Biochemist: The target is the dimerisation/phosphoacceptor region of a bacterial signal transduction histidine kinase: MKNESTESGFDELMRLSRQFTRQQQEHTAKERQREEQGKKVQGVLQGLKELTVSMAIEQLKPVATPEIMRKVSALRGQKGTEDLRKLISNLAYDLEKNIDLISTSTPGMAPLTRSMKTLNILMDLYFSLH

The starting binder is a nanobody, numbered sequentially rather than by an antibody scheme: QVQLQESGGGLVQAGGSLRLSCAASGRTSSLKIIGWFRQAPGKEREFVTAIRWSGGSTNYADSVKGRFTISRDNAKNTAYLQMNSLKPEDTAVYYCAGSEFYFMGNEQFYSYWGQGTQVTVSS

Modelled complex:
């Protein structure tokens, strides 16, 4: 058996224990630093989101209905990605139904054009936020 | 405003491949979608595929899924259609088209059209 290894084993354990403690402390410090950088990045990203929504609102004013304007304005500073996706889906569904009706004849292209421009702006906003 | 120019058409044997190009010039910042349509003799023009100009989202007709791939090179303002495993029924004039709207499959929303390039797939 290892008579000398009893003291060597204890020294090895102490060395490993100090090494592990040092690695643990370095890991924890790196975690705090990453968390602080993550918070700064999230603040910048939130500001860009709010600017992007504000720009979309200005683009929407000449073409969107008051109902759509209210729904988009409610996206500011909120977790509204799901609401935007639902708004887009509903508008796209209505447009598909109306295209068949309008394509048969009749003078209704201006409301269709406004709805298509509204959808473009909402889709651009969606892609900018994702 | 936007001009589209196709290239790359030709004659190929069944099972072969071709790559079509669609170069866009002019005010391309207004484009939302570039797409490909095709028209076989005696048939109506049909949707093949489209790609979102800025973000790369794609849509394919069922008849070409898994065989055709659309891509884009924004630096060159060019969209590409890679056609693999070609069949005689793929024989058609292929048109590049551009849209200012996100509706991909309906040709009435494409305002800009190239002159077409012939693809012929022999047995």
């Amino acid at each position: 058996m290892k008579n000398e290894s009893t003291e060597s084993g204890f020294d090895e354990l102490m060395r490993l224990s100090r090494q592990f403690t040092r690695q643990q402390q370095e890991h924890t410090a790196k975690e705090r630093q990453r968390e602080e950088q993550g918070k700064k990045v999230q603040g910048v990203l939130q500001g860009l989101k709010e600017l992007t929504v504000s720009m979309a609102i200005e683009q929407l004013k000449p073409v969107a209905t008051p109902e759509i304007m209210r729904k988009v304005s409610a996206l500011r500073g909120q977790k509204g990605t799901e609401d935007l996706r639902k708004l887009i889906s509903n508008l796209a569904y209505d447009l598909e139904k109306n295209i068949d009706l309008i394509s048969t004849s009749t003078p209704g292209m201006a409301p269709l054009t406004r709805s298509m421009k509204t959808l473009n702006i909402l889709m651009d906003l969606y892609f900018s936020l994702h | 405003q936007v001009q589209l120019q196709e290239s790359g058409g030709g004659l190929v044997q069944a099972g072969g491949s071709l790559r079509l190009s669609c170069a866009a010039s002019g005010r391309t910042s207004s484009l939302k979608i570039i797409g490909w349509f095709r028209q076989a003799p005696g048939k109506e023009r049909e949707f093949v595929t489209a790609i979102r100009w800025s973000g790369g989202s794609t849509n394919y007709a069922d008849s070409v899924k898994g065989r055709f791939t659309i891509s884009r090179d924004n630096a060159k303002n060019t969209a590409y259609l890679q056609m693999n495993s070609l069949k005689p029924e793929d024989t058609a004039v292929y048109y590049c088209a551009g849209s200012e709207f996100y509706f991909m499959g309906n040709e009435q929303f494409y305002s800009y059209w190239g002159q077409g390039t012939q693809v012929t797939v022999s047995s």

Which site are we considering?

Structural biologist: A mostly helical surface. The target offers hydrophobic A92, L95, I99, I102, M116, L119, M123 and F127, plus M109 in a loop, among polar or charged E96, D100, K117, N120 and D124. Every structure here is predicted, and every outcome reflects a model's rating of the interface rather than a measurement. The starting nanobody cannot be placed with confidence.

Biochemist: What do F101D, F103K and Q108Y do, all in the binder's CDR3?

Structural biologist: The variant ranks worse, so the start remains the baseline. Neither has a reliable pose, leaving no contacts to explain the difference.

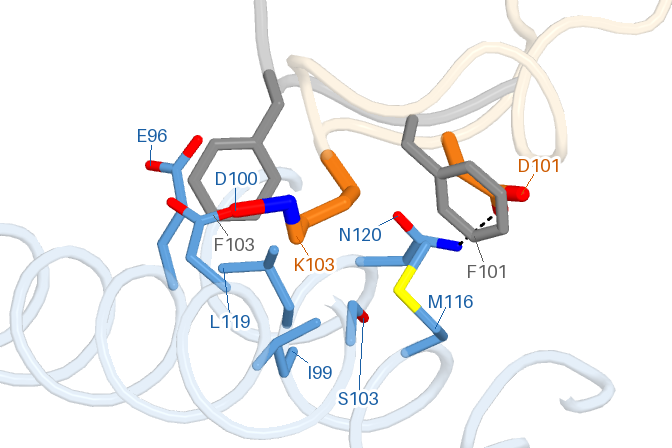
Binder edits F103K and F101D with target I99, M116 and L119, showing old side chains in gray, new ones in orange and target residues in blue. Here and below, any dashes link polar atoms that lie close in one sampled model; the text goes by what most predictions agree on, which may be fewer bonds.

Biochemist: And R52Y in CDR2, with F103L and Q108K?

Structural biologist: This ranks better and becomes the baseline. A defined pose emerges: binder Y52 rests on target M123 and F127, L103 nestles among target A92, L95, M116 and L119, and K108 lies against target I99. Tyrosine and leucine plausibly suit these hydrophobic patches, though no single edit can take the credit.

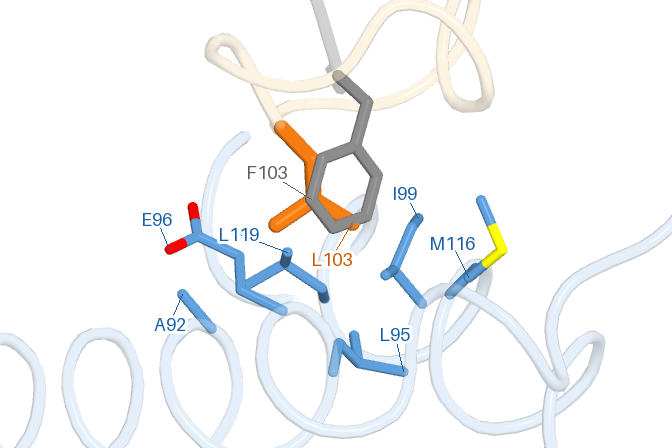
F103L with target A92, L95, M116 and L119.

Biochemist: What about Y102E in CDR3?

Structural biologist: It is computed to be strongly unfavorable, with no dependable pose. Binder Y102 lies against target N120, M123 and F127, hydrogen bonds to D124, and makes a backbone hydrogen bond to N120. Glutamate gives up the ring and would probably put negative charge near that aspartate.

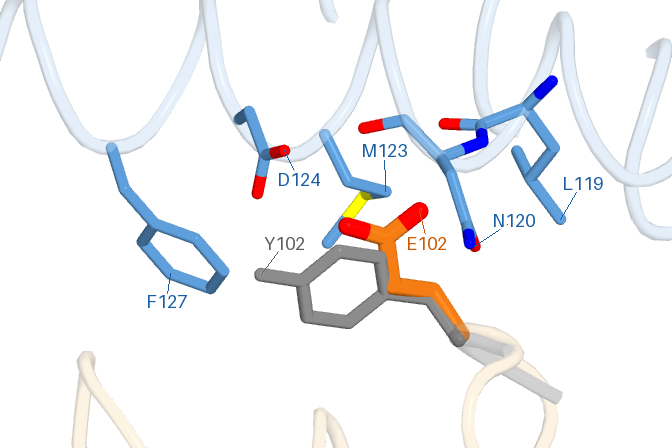
Y102E overlaid on the baseline pose, with target N120, M123, D124 and F127.

Biochemist: Suppose S54D in CDR2 joins F101T and Y102F.

Structural biologist: That variant underperforms badly in silico, and its placement is uncertain. In the baseline, binder S54 touches target F127 and binder F101 covers target M116. The edits add a charge, shrink a hydrophobic side chain and remove the tyrosine hydroxyl, and any of these could contribute.

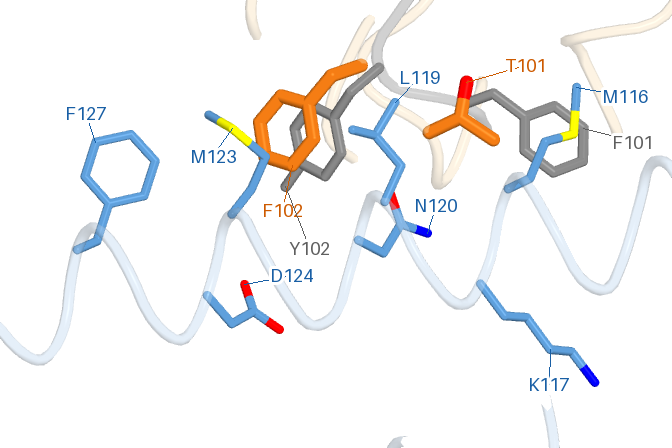
Y102F and F101T with target M116, N120, M123 and D124.

Biochemist: And S54D and Y102F with F101H instead?

Structural biologist: It too ranks far worse, without a trustworthy pose. Histidine offers target M116 a ring, albeit a more polar one, but that is not enough in this combination.

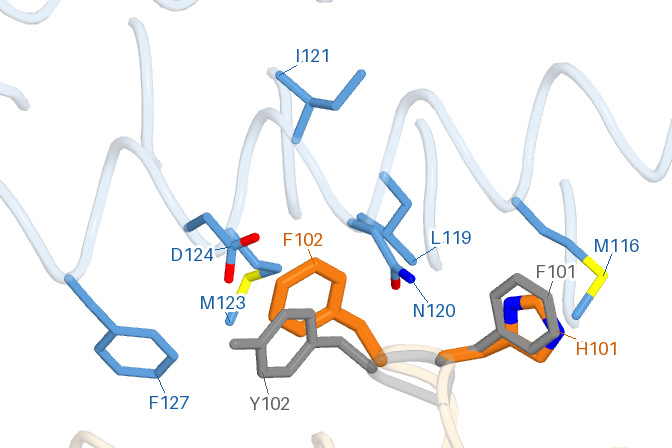
Y102F and F101H overlaid on the baseline pose, with target M116, N120 and D124.

Biochemist: How does Y102R fare alone?

Structural biologist: By the model, it is much less likely to bind, and the pose dissolves. Arginine could in principle pair with target D124, but a flexible, charged chain seems a poor substitute for a ring against M123 and F127.

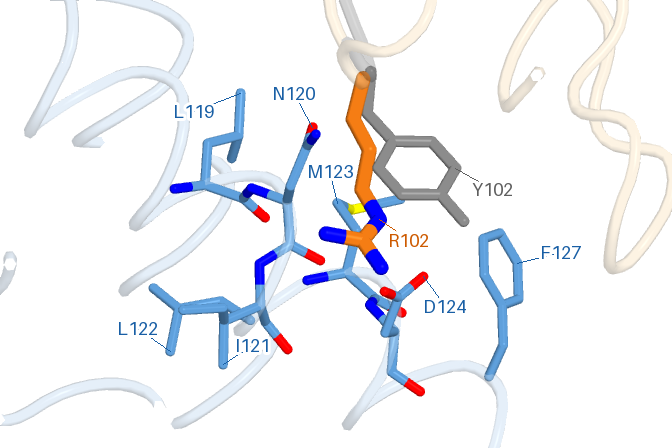
Y102R overlaid on the baseline pose, with target M123, D124 and F127.

Biochemist: Take F101V, Y102Q and F109P, all in CDR3.

Structural biologist: They are predicted to destabilize the complex severely, and no clear pose survives. Three aromatic rings go at once, including binder F109, which rests on target E96, I99 and M116. Proline may also distort the loop.

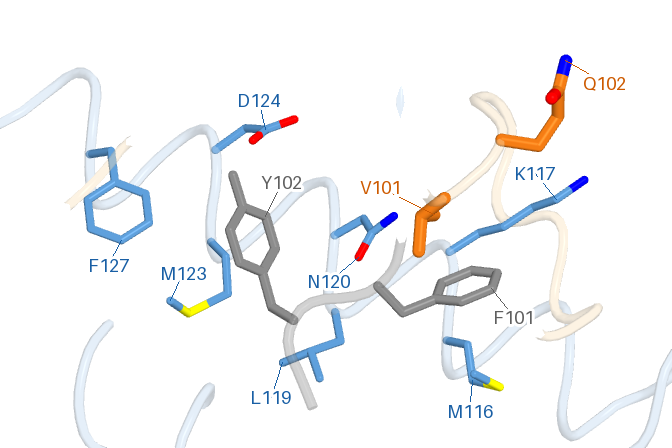
Y102Q and F101V overlaid on the baseline pose, with target M116, N120 and M123.

Biochemist: What of Y52D, Y102I and N106T?

Structural biologist: The variant ranks far worse and cannot be placed reliably. Binder N106 only grazes target I99, whereas both tyrosines lean on target M123 and F127. Stripping that patch of both rings is a plausible cause.

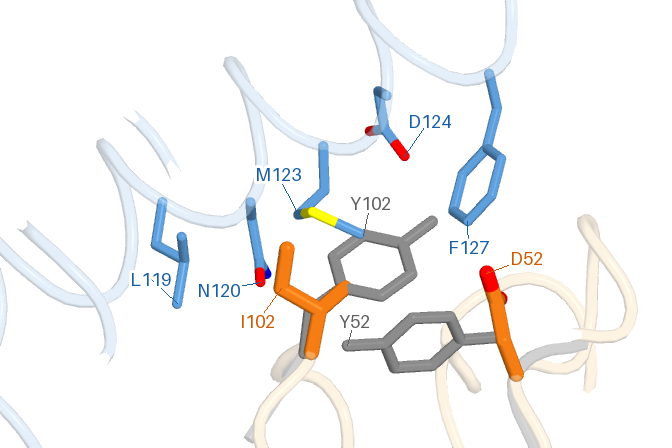
Y102I and Y52D overlaid on the baseline pose, with target M123, D124 and F127.

Biochemist: How about three aromatics, G55Y in CDR2 with Y102W and N106F?

Structural biologist: These are computed to be highly unfavorable, leaving the pose unresolved. Binder G55 and N106 merely brush target F127 and I99. The added bulk may not fit, or tryptophan may fail to reproduce the tyrosine's bond to target D124.

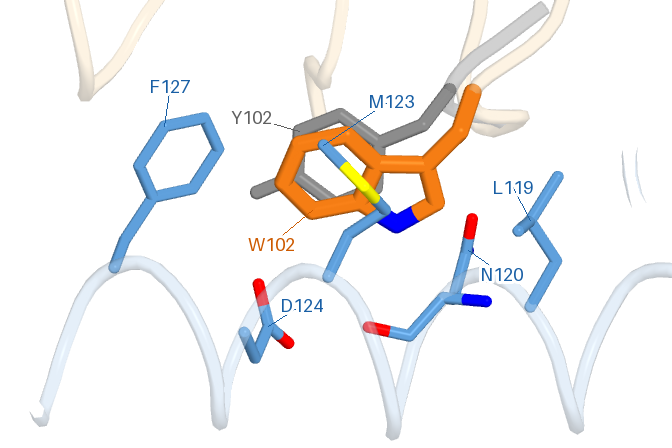
Y102W overlaid on the baseline pose, with target N120, M123, D124 and F127.

Biochemist: And Y52F, Y102W and N106W?

Structural biologist: This set also underperforms heavily in silico, with no credible pose. Rings remain available for target M123 and F127, so aromatic character alone seems insufficient. Sharing Y102W with the previous variant makes that edit suspect, without isolating it.

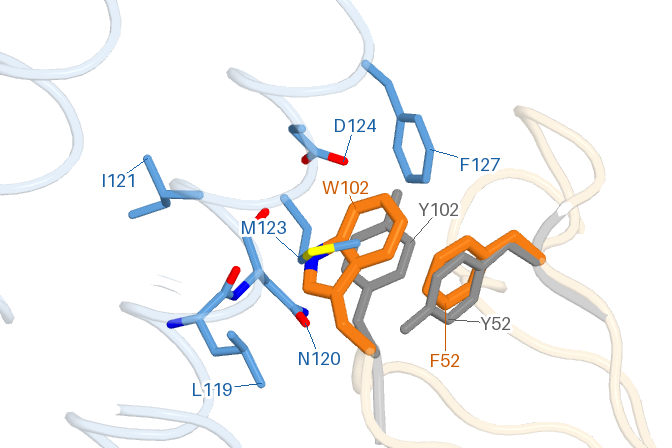
Y102W and Y52F overlaid on the baseline pose, with target M123, D124 and F127.

Biochemist: What does F101T do by itself?

Structural biologist: It ranks far worse, and confidence in the pose is lost. Small, polar threonine presumably cannot cover target M116 as phenylalanine does. This edit could therefore account for the earlier result with S54D and Y102F.

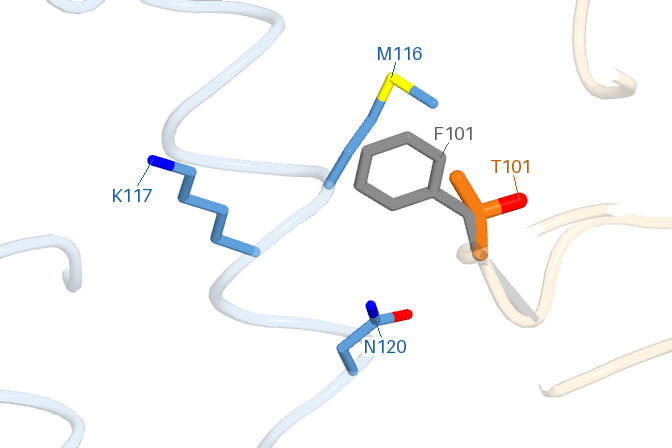
F101T overlaid on the baseline pose, with target M116, K117 and N120.

Biochemist: And F101W?

Structural biologist: Tryptophan is predicted to stabilize the complex, and it enters the baseline. Phenylalanine reaches only target M116, while the larger ring also spans K117 and N120. This position appears to reward a broad, flat surface.

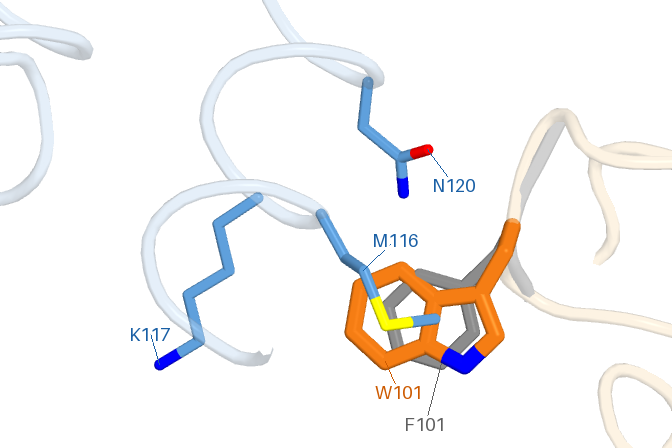
F101W with target M116, K117 and N120, the old binder overlaid on the new pose.

Biochemist: What happens with S54E?

Structural biologist: It ranks about the same, so S54 stays. Glutamate touches target F127 just as serine does. The pose shifts, bringing binder L103 against target A92 and binder N106 against target I99, but those additions yield no net predicted gain.

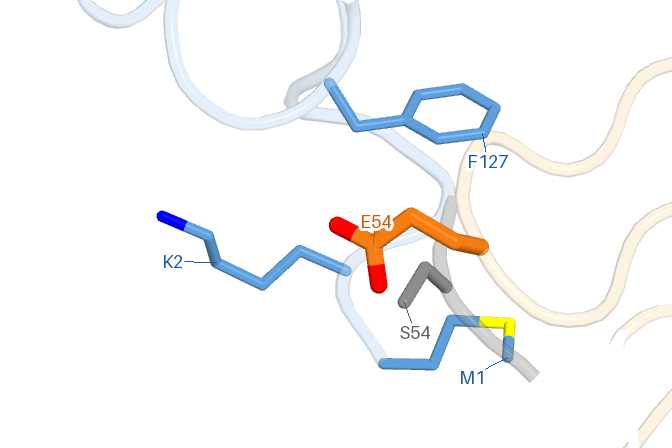
S54E with target M1, K2 and F127.

Biochemist: Consider Y102F, L103V and G105S in CDR3.

Structural biologist: The model makes this variant far less likely to bind and finds no firm pose. In the current baseline, binder L103 contacts target F10, L95, E96 and L119, and the G105 backbone hydrogen bonds to target T6. Valine's shorter reach, serine's reduced flexibility or the missing hydroxyl at binder position 102 could each matter.

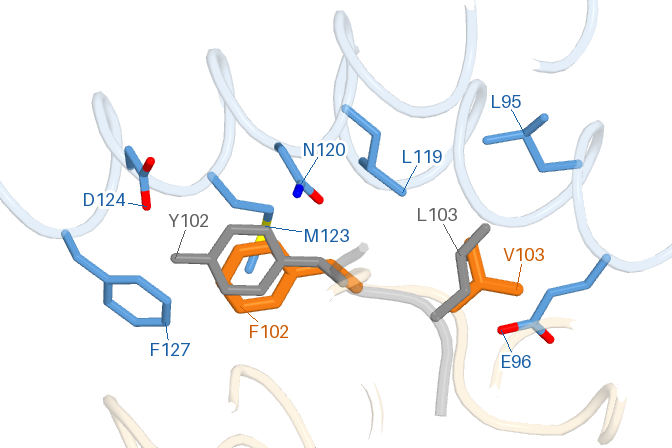
Y102F and L103V with target L95, E96, L119 and D124.

Biochemist: What about G55A?

Structural biologist: It outperforms the baseline in silico and is carried forward. Glycine scarcely reaches target F127, whereas alanine's methyl sits against the ring, probably a snugger hydrophobic fit. Binder S54 loses its F127 contact, while binder L103, K108 and F109 gain contacts with target A92, I99 and E96, respectively, so the benefit may be distributed.

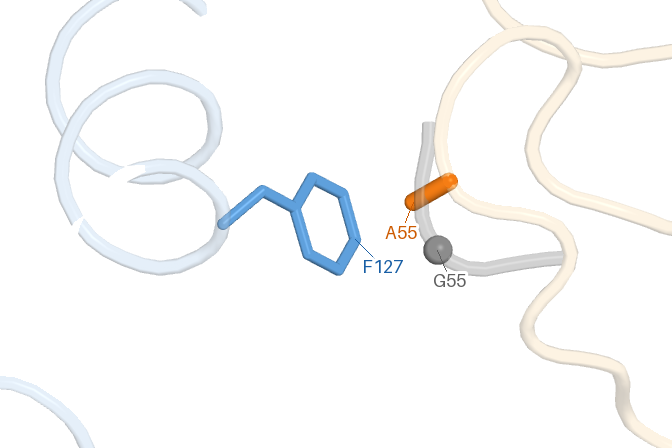
G55A with target F127.

Biochemist: And A55Y with Y102T and N106F?

Structural biologist: That ranks far worse, although a pose persists. Binder Y55 still meets target F127, and F106 lies on target E96 and I99, while binder F109 loses E96. Binder T102 keeps the backbone bond to target N120, adds another hydrogen bond there and still touches M123, but no longer reaches D124 or F127. That loss fits the other tyrosine replacements, though three edits share the result.

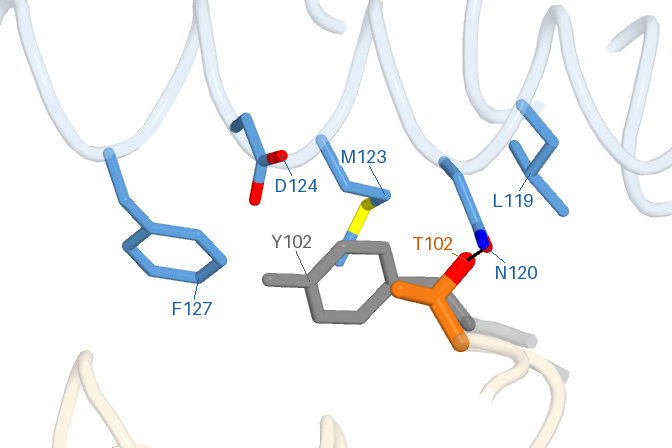
Y102T with target N120, M123, D124 and F127.

Biochemist: What do K32R in CDR1, N106K and F109L do?

Structural biologist: Together they are computed to be favorable and become the baseline. Binder R32 retains lysine's salt bridge to target D124. Where asparagine only skimmed target I99 and D100, K106 lies along I99 and forms a salt bridge with D100. Binder L109 keeps target I99, gives up E96 and gains target M109 and M116.

The pose shifts too: binder Y102 adds target L119 and packs less against D124 while keeping that hydrogen bond, and binder K108 leaves target I99. Better charge pairing and hydrophobic fit are plausible explanations, but the edits cannot be separated.

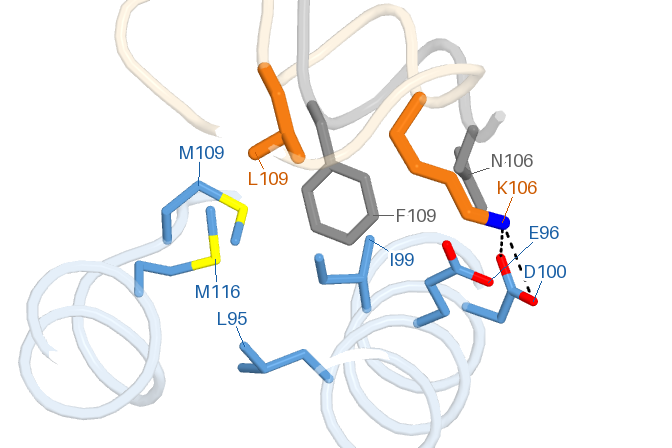
F109L and N106K with target I99, D100, M109 and M116.

Biochemist: Which design comes out best overall?

Structural biologist: That one, carrying K32R, R52Y, G55A, F101W, F103L, N106K, Q108K and F109L. It ranks far better than the start, with moderate confidence in its predicted interface. Its sequence is: QVQLQESGGGLVQAGGSLRLSCAASGRTSSLRIIGWFRQAPGKEREFVTAIYWSAGSTNYADSVKGRFTISRDNAKNTAYLQMNSLKPEDTAVYYCAGSEWYLMGKEKLYSYWGQGTQVTVSS

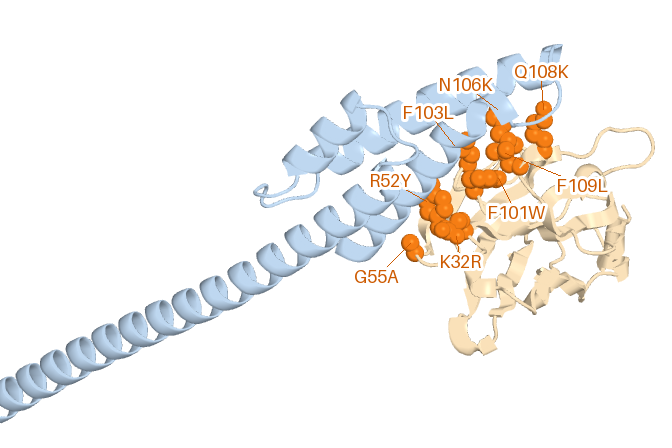
The whole final complex, with the target pale blue, the binder pale orange and side chains that differ from the start as orange spheres.

Biochemist: So what does this target want from a binder?

Structural biologist: The predictions favor a hydrophobic CDR3 core anchored by polar bonds. Binder Y102 supplies a ring for target L119, M123 and F127 and a hydrogen bond to D124, while the backbones of binder E100 and Y102 bond to target N120. Binder position 101 favors a large aromatic over target M116, K117 and N120.

With less direct evidence, leucines suit binder position 103, near target A92, L95 and L119, and position 109, near target I99, M109 and M116. Positive side chains at binder positions 32 and 106 pair with target D124 and D100. In CDR2, the predictions favor tyrosine at 52 against target M123 and F127, and a small alanine at 55 against F127, while 54 accepts serine or glutamate.

Avoid a small polar residue at binder position 101, and avoid replacing Y102. Every variant lacking that tyrosine ranks far worse, although only glutamate and arginine isolate the effect.